# Designing a minibinder against long-chain fatty acid–CoA ligase

The target is a long-chain fatty acid–CoA ligase from the Terrabacteria group, possibly a single domain of it.

Target sequence: MTPRSPNWIREVCVVGDRRPYLVALIGVERDTVADWATRKRIAFTTYRDLTAKPEVVELVADEVRRVNRDLSLPEQVKKFRLLPKELDHETGELTATQKVKRRSLAAAFRELIDDMYAARA

Starting binder sequence: QRIRTLRFPANSSSEVMRLGILLNTLQVLAERRGRESERDRRLRERVERRLRELRREAEEEGREFRIIIIEN

Computed backbone of the complex, before any changes:
């Protein structure tokens, strides 16, 4: 049986405590988005390249706009960034190597979040 | 800041994904304000109720229904 509609998003992290507005980090569902991009004849090489495609960004932007319809303007998610790397799909207790990868990813998250709040000259 | 990442099952519907994002957003708003407005409380309760319905539907169909929360 065909799924009702594709889920483009694998992970989401909404942040904005003590910030001027809310933003999100969003990880795409690789296989679903890659298959869609292939059908649309959007060329890509790596996962990082795929997430940088404007067409993929717009696909996710449509989902964020739909979520925002339920929120007042000051409550809305104003910006988002796609994660440039897939997150590991661990269950249970993390190994020491997995914990190190988690910390490095958290540092990258902070950089992406801070960039969404940077003022432009 | 406490950062929470929601991870959706690969076979989840777009509705589950949007409801999950909405819940995450409402949680952040409540934390930011130190309280939850009456409107946001009603919205959160509607979203939670709909997610429970979708969980029951998934269970009836034998599908996995689990949104994993990862705190960093």
């Amino acid at each position: 049986m065909t799924p009702r509609s594709p889920n483009w998003i694998r992970e989401v992290c909404v942040v904005g405590d003590r910030r001027p507005y809310l933003v999100a980090l969003i990880g795409v569902e690789r296989d679903t988005v890659a298959d869609w991009a292939t059908r649309k004849r959007i060329a890509f090489t790596t996962y990082r390249d795929l997430t940088a495609k404007p067409e993929v960004v717009e696909l996710v932007a449509d989902e964020v706009r739909r979520v925002n319809r339920d929120l007042s303007l000051p409550e809305q998610v104003k910006k988002f960034r796609l994660l440039p790397k897939e997150l590991d799909h661990e269950t249970g207790e993390l190994t020491a190597t997995q914990k190190v990868k988690r910390r490095s990813l958290a540092a990258a998250f902070r950089e992406l979040i801070d960039d969404m709040y940077a003022a432009r000259a | 800041q406490r950062i929470r990442t929601l991870r959706f099952p690969a076979n989840s519907s777009s509705e589950v994904m949007r409801l999950g994002i909405l819940l995450n957003t409402l949680q952040v708003l409540a934390e930011r304000r130190g309280r939850e407005s009456e409107r946001d409380r009603r919205l959160r309760e509607r979203v939670e109720r709909r997610l429970r319905e979708l969980r029951r539907e998934a269970e009836e169909e034998g599908r996995e229904f689990r949104i994993i929360i990862i705190e960093n």

All structures and binding effects described here are computed, not measured in a laboratory.

## The binder's first helix and strand

The first candidate, Ser14Arg/Arg32Pro, is predicted to be a worse binder than the parent sequence, the best design so far. The binder docks differently, with its new Arg14 against target Val67 and the like-charged Arg66. Its Pro32 loses arginine's hydrogen bonds to the backbone of target Gly16, Arg19 and Pro20. Charge repulsion or a proline-strained helix could be responsible.

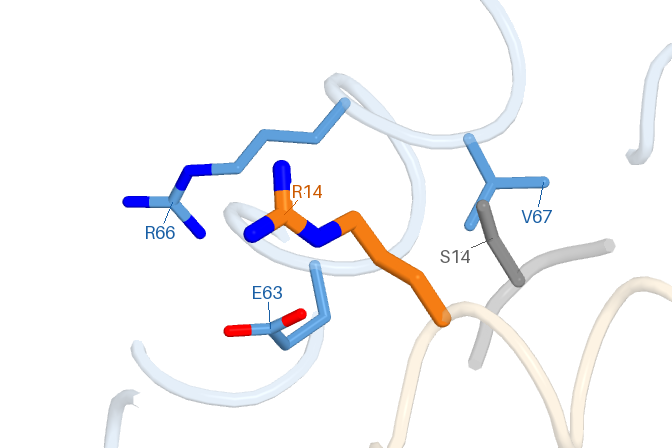
Ser14Arg near target Glu63, Arg66 and Val67, with the old binder laid onto the new pose (old side chain gray, new orange, target blue). The close-ups each come from a single predicted structure, whose polar contacts are dashed; some don't hold up in repeat predictions, and the text doesn't count them.

The binder with Thr25Glu/Arg32Gln is predicted to fall far short of the parent sequence. No reliable docking emerges, so the new contacts are unknown. Binder Thr25 lies near target Val14, Leu22, Leu71, Val77 and Glu75, a greasy and partly acidic setting that probably suits glutamate poorly.

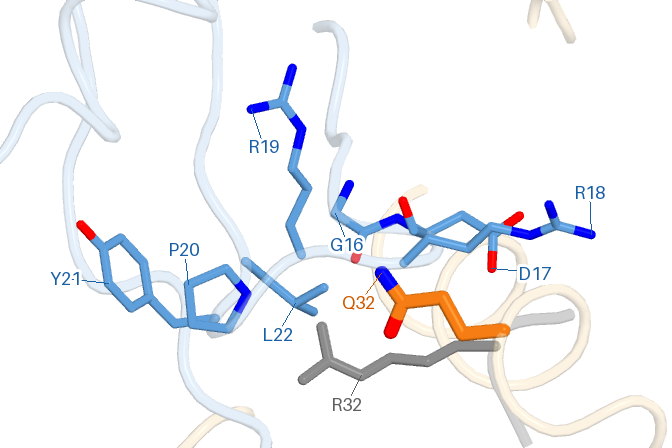
Arg32Gln beside target residues Gly16 to Leu22, with the variant laid onto the earlier pose.

For Leu22Lys, we'd expect much weaker binding than the parent's. The binder's leucine rests on target Val67, Asp70 and Leu71, whereas lysine keeps only Asp70, without a salt bridge. Contacts fade elsewhere too. This patch appears to need a nonpolar partner despite its nearby acid.

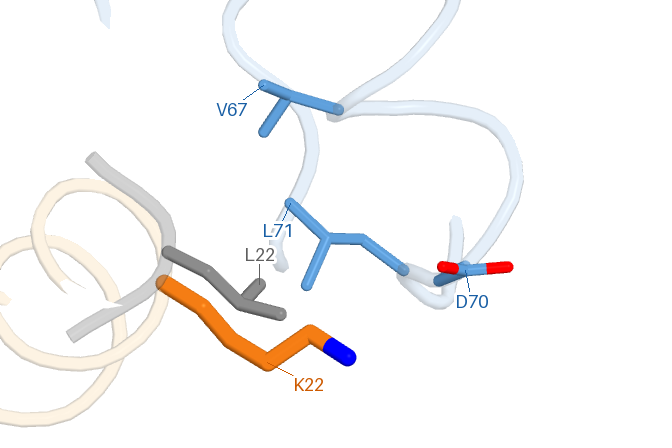
Leu22Lys with target Val67, Asp70 and Leu71.

The predicted effect of Arg4Leu/Asn11Asp is an improvement, and this candidate becomes the parent sequence. Binder position 4 only grazes target Val12 to Val14 before and after, while the new Asp11 brushes target Arg4. Such faint contacts explain little, though a less positive binder may suit this arginine-rich target.

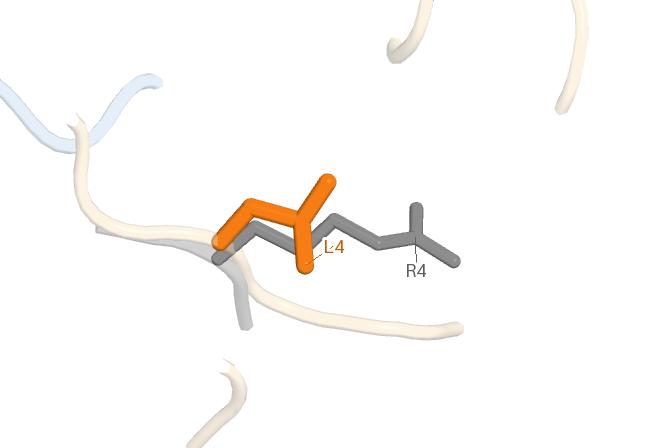
Arg4Leu, with no target residue close enough to be drawn.

With Leu6Met/Arg32Gln in place, the binder is predicted to underperform its parent. Binder Met6 keeps the backbone hydrogen bond with target Val12 but loses leucine's packing there. Binder Gln32 still bonds to the backbone of target Gly16 and Arg19 but leaves target Leu22. Either loss of packing may contribute.

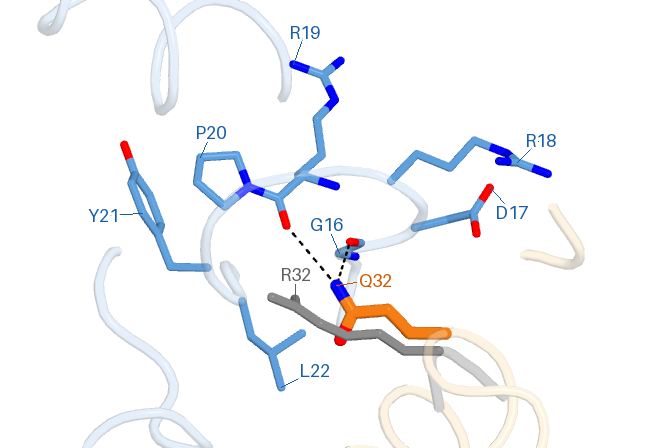
Arg32Gln beside target residues Gly16 to Leu22.

## The target's Asn7–Ile9 loop and neighboring strand

Met17Gln is predicted to make a better binder and is carried forward. Like methionine, the binder's glutamine lies against target Asn7 and Ile9. It gives up contact with target Glu63 but adds a hydrogen bond to the Ile9 backbone, and binder Ala10 gains one to Asn7. Loops often expose unpaired backbone groups, which an amide side chain can satisfy.

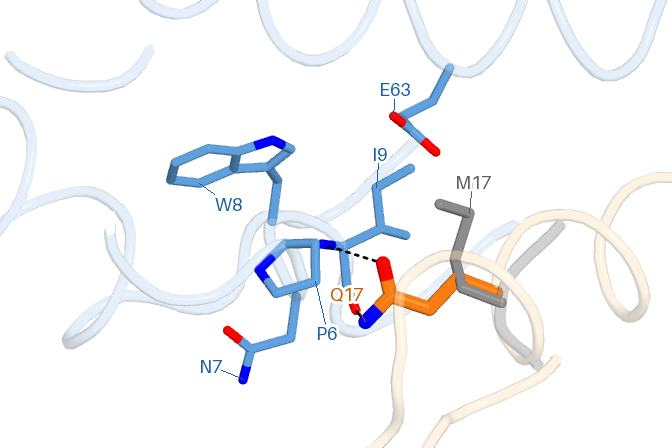
Met17Gln with target Pro6 to Ile9 and Glu63.

The binder with Gln17Leu is expected to bind far less well than the parent sequence. Leucine still touches target Asn7 and Ile9 but cannot make glutamine's hydrogen bond, and new contacts elsewhere do not compensate. Together with the previous candidate, this suggests that nonpolar packing alone serves this loop less well.

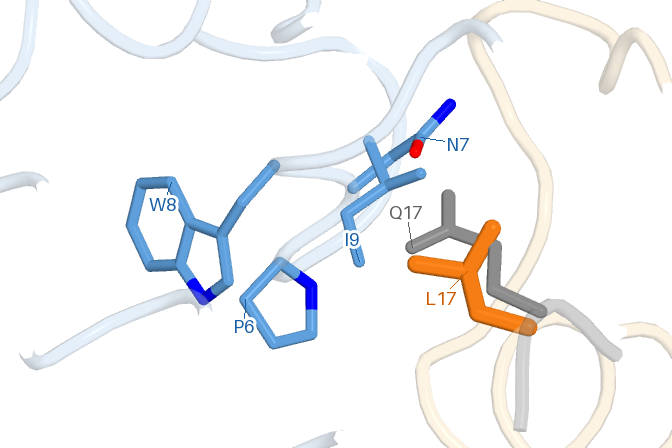
Gln17Leu with target Pro6 to Ile9.

For Phe8Gln/Leu29Phe, we'd expect binding to be much weaker than the parent's. Binder Phe8 packs against target Ile9, Arg10 and Val12 and pairs its backbone with Arg10. Glutamine retains none of this, the binder shifts, and the backbone bond between its Leu6 and target Val12 breaks. Binder Phe29 keeps leucine's contacts and adds target Pro74. The lost aromatic anchor is the likelier cause, though it is not tested alone.

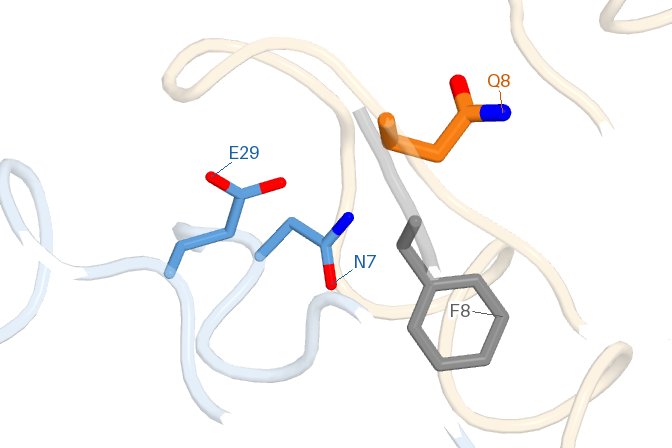
Phe8Gln near target Asn7 and Glu29, with the old binder laid onto the new pose.

## The charged rim and nonpolar center

The computed effect of Arg7His/Arg39Lys is neutral, and the parent sequence stays. Binder His7 touches target Glu11 but loses arginine's salt bridge to it and hydrogen bond to the target Asp88 backbone. Meanwhile, binder Lys39 forms a salt bridge with target Glu75. The changes may cancel, or both may matter little.

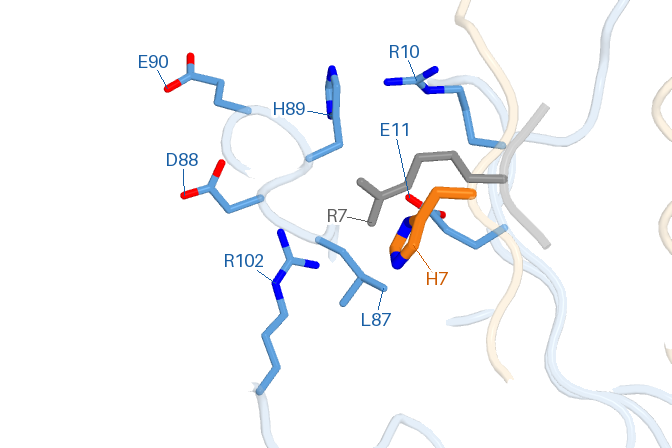
Arg7His among target Arg10, Glu11, Leu87 to Glu90 and Arg102.

With Leu4Ala/Leu26Arg/Arg32Gln in place, the binder is predicted to do far worse than its parent. Binder Ala4 remains marginal, and Arg26 gains packing on target Leu71 and a salt bridge to Glu75. However, binder Gln32 loses target Arg19 and Leu22, and contacts with target Glu63 and Asp70 fade. An added salt bridge is no guarantee of a better interface.

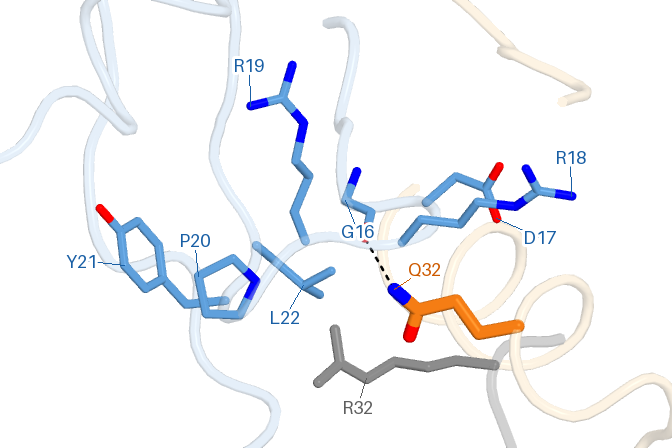
Arg32Gln beside target residues Gly16 to Leu22.

Arg18Trp is predicted to make a much poorer binder than the parent sequence. The binder's arginine lies across target Glu63, Arg66 and Val67 and forms a salt bridge with Glu63. Tryptophan touches only Arg66. A flexible chain with a positive tip seems to fit here better than a rigid ring, even with a like charge nearby.

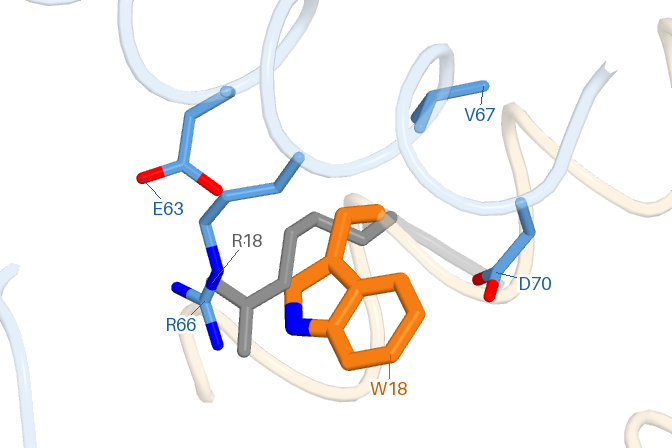
Arg18Trp with target Glu63, Arg66, Val67 and Asp70.

The binder with Leu4Ala/Asn24Leu is predicted to underperform the parent sequence. Binder position 4 again makes little contact. Binder Leu24 spreads across target Val12, Cys13 and Val14 but loses asparagine's hydrogen bond to the Val14 backbone. Covering a strand's polar edge without bonding to it may be costly, although Ala4 could share the responsibility.

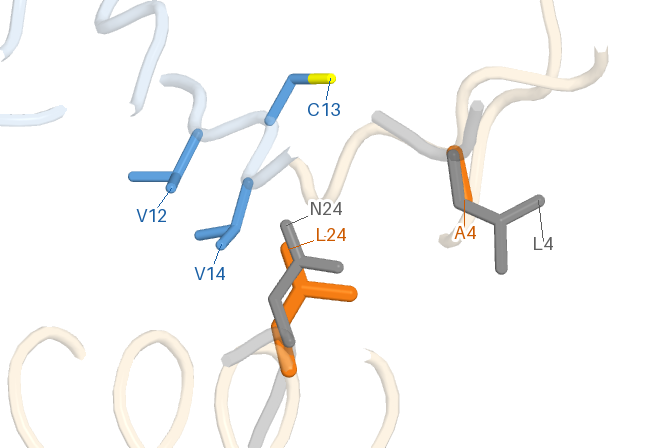
Asn24Leu and Leu4Ala with target Val12, Cys13 and Val14.

For Leu6Gln/Leu43Tyr/Asn72Asp, we'd expect far weaker binding than the parent's. Binder Gln6 retains the backbone bond with target Val12, Tyr43 largely withdraws from target Asp70, and Asp72 gains a salt bridge with target Arg110. These contacts do not readily explain so large a drop.

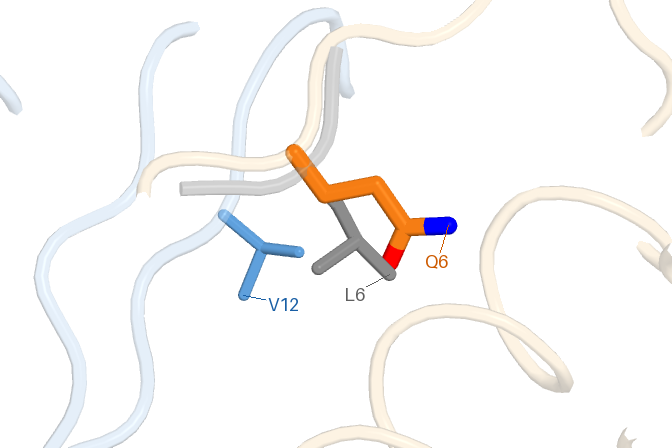
Leu6Gln with target Val12.

The predicted effect of Leu29Ile/Arg33Ala is neutral, so it is not kept. The binder's isoleucine preserves leucine's packing on target Leu22 and Glu75, while Ala33 gives up a salt bridge to Glu75. That bridge appears dispensable, perhaps because water competes well for surface charges.

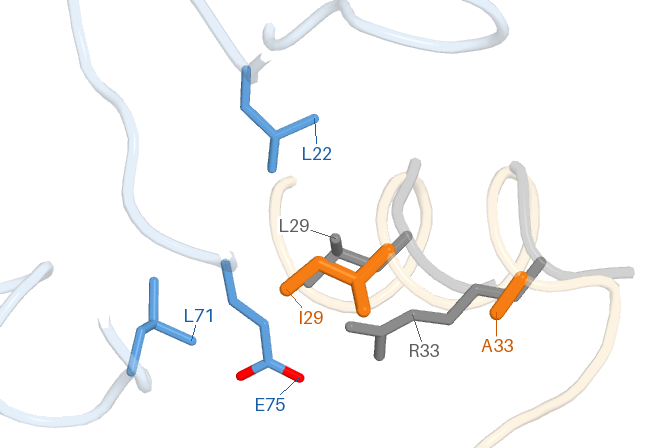
Leu29Ile and Arg33Ala near target Leu22, Leu71 and Glu75.

With Gln17His/Val28Ile/Arg33Leu in place, the binder is predicted to fall well below its parent. Binder His17 keeps glutamine's contacts, including the hydrogen bond to target Ile9, and Ile28 still touches target Val14. Binder Leu33 loses the Glu75 salt bridge, as alanine does without apparent cost. The contacts leave the decline unexplained, but a hydrogen bond at position 17 evidently does not ensure a good fit.

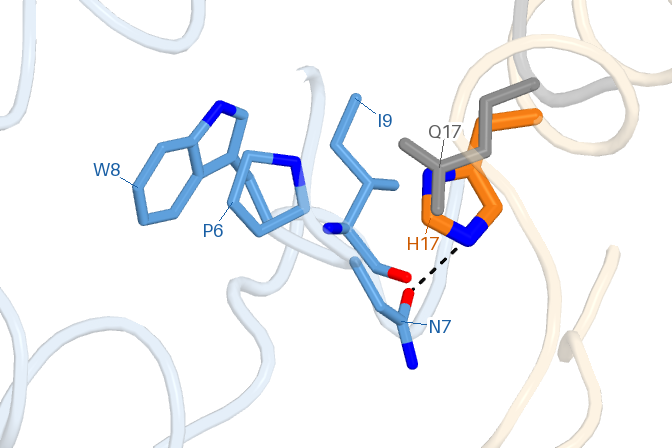
Gln17His with target Pro6 to Ile9.

Leu6Asn/Ile21Tyr is predicted to give a far worse binder than the parent sequence. Binder Asn6 keeps the backbone bond with target Val12. Binder Tyr21 extends beyond isoleucine's partners, target Val12 and Val67, to Val14, Val64 and Val77, while contacts with target Glu63 and Asp70 lapse. A large, hydroxyl-bearing ring may crowd this valine-lined pocket. Alternatively, asparagine, a poor strand former, may unsettle the binder's strand.

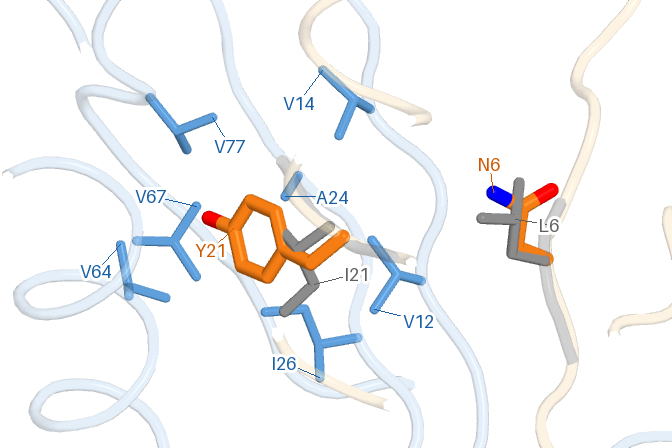
Ile21Tyr and Leu6Asn near target Val12, Val14, Ala24, Ile26, Val64, Val67 and Val77.

## Around target Glu75 and the flanking loops

The binder with Ser14Gly/Thr25Ala/Asp40His is predicted to outbind the parent sequence and replaces it. Binder Gly14 makes a backbone hydrogen bond with target Ser5. Binder Ala25 removes a hydroxyl from beside target Val14, Leu22 and Leu71, touching them only lightly. Binder His40 turns a like-charge encounter with target Glu75 into a hydrogen bond. Each change could help, but none is isolated.

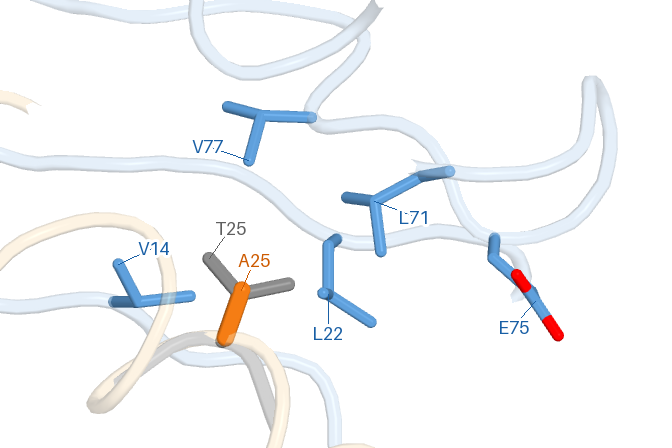
Thr25Ala with target Val14, Leu22, Leu71, Glu75 and Val77.

For Arg7Asp/Leu22Phe/Arg39Tyr, we'd expect weaker binding than the new parent's. Binder Asp7 loses hydrogen bonds to target Asp88 and His89 and sits near the like-charged Glu11, although it pairs with target Arg102. Binder Phe22 keeps leucine's partners, and Tyr39 loses the salt bridge to target Glu75. The altered charges are a plausible cause.

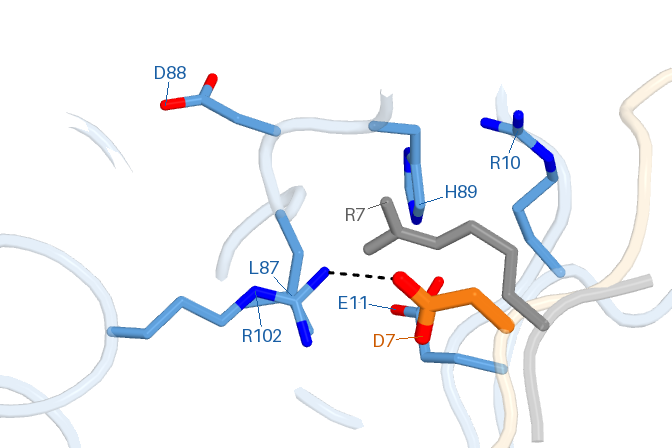
Arg7Asp among target Arg10, Glu11, Leu87 to His89 and Arg102.

The computed effect of Arg32Ile is neutral, and the parent sequence is retained. The binder's isoleucine trades hydrogen bonds to the backbone of target Gly16 and Arg19 for packing on Gly16 and Asp17. Those bonds therefore seem replaceable, and the earlier declines involving position 32 cannot simply be blamed on losing arginine.

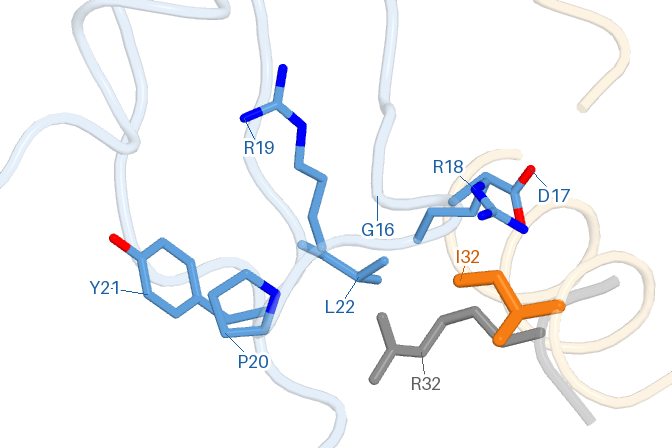
Arg32Ile beside target residues Gly16 to Leu22.

## What the target favors

The best design carries Arg4Leu/Asn11Asp/Ser14Gly/Met17Gln/Thr25Ala/Asp40His. It is predicted to bind far better than the starting design, with a confidently modelled interface.

Final binder sequence: QRILTLRFPADSSGEVQRLGILLNALQVLAERRGRESERHRRLRERVERRLRELRREAEEEGREFRIIIIEN

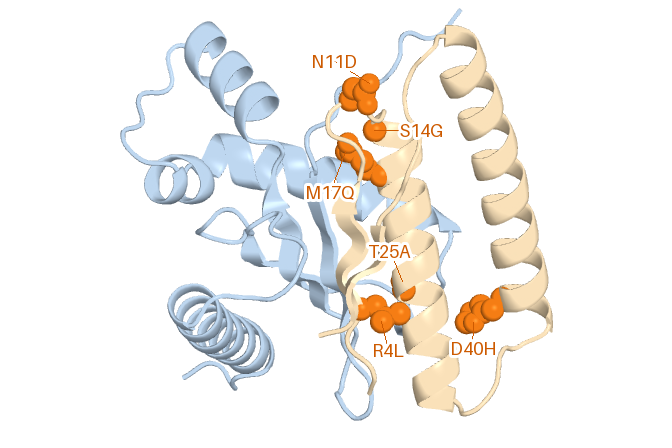
The final complex, with the target pale blue, the binder pale orange and side chains that differ from the start as orange spheres.

The predictions favor a binder strand paired with target Arg10 and Val12, carrying aromatic Phe8 and nonpolar Leu6. Beside it, the binder's helix covers target Val12, Val67 and Leu71 with the aliphatic Ile21 and Leu22.

Precise polar contacts surround this center. The clearest cases, each supported by single mutations, are binder Gln17 bonding to the target Ile9 backbone and binder Arg18 pairing with target Glu63. Mixed candidates give weaker support to binder Asn24 against the target Val14 backbone, small residues at binder positions 14 and 25, and hydrogen-bond donors at 39 and 40 facing target Glu75. Binder positions 32 and 33 appear more forgiving.

The predictions disfavor lysine at binder position 22, leucine at 17 and tryptophan at 18. Less certainly, they argue against polar residues at 6 and 8, tyrosine at 21, and acids near target Glu11 or Glu75. Throughout, added contacts count for less than a side chain suited to the surface it covers.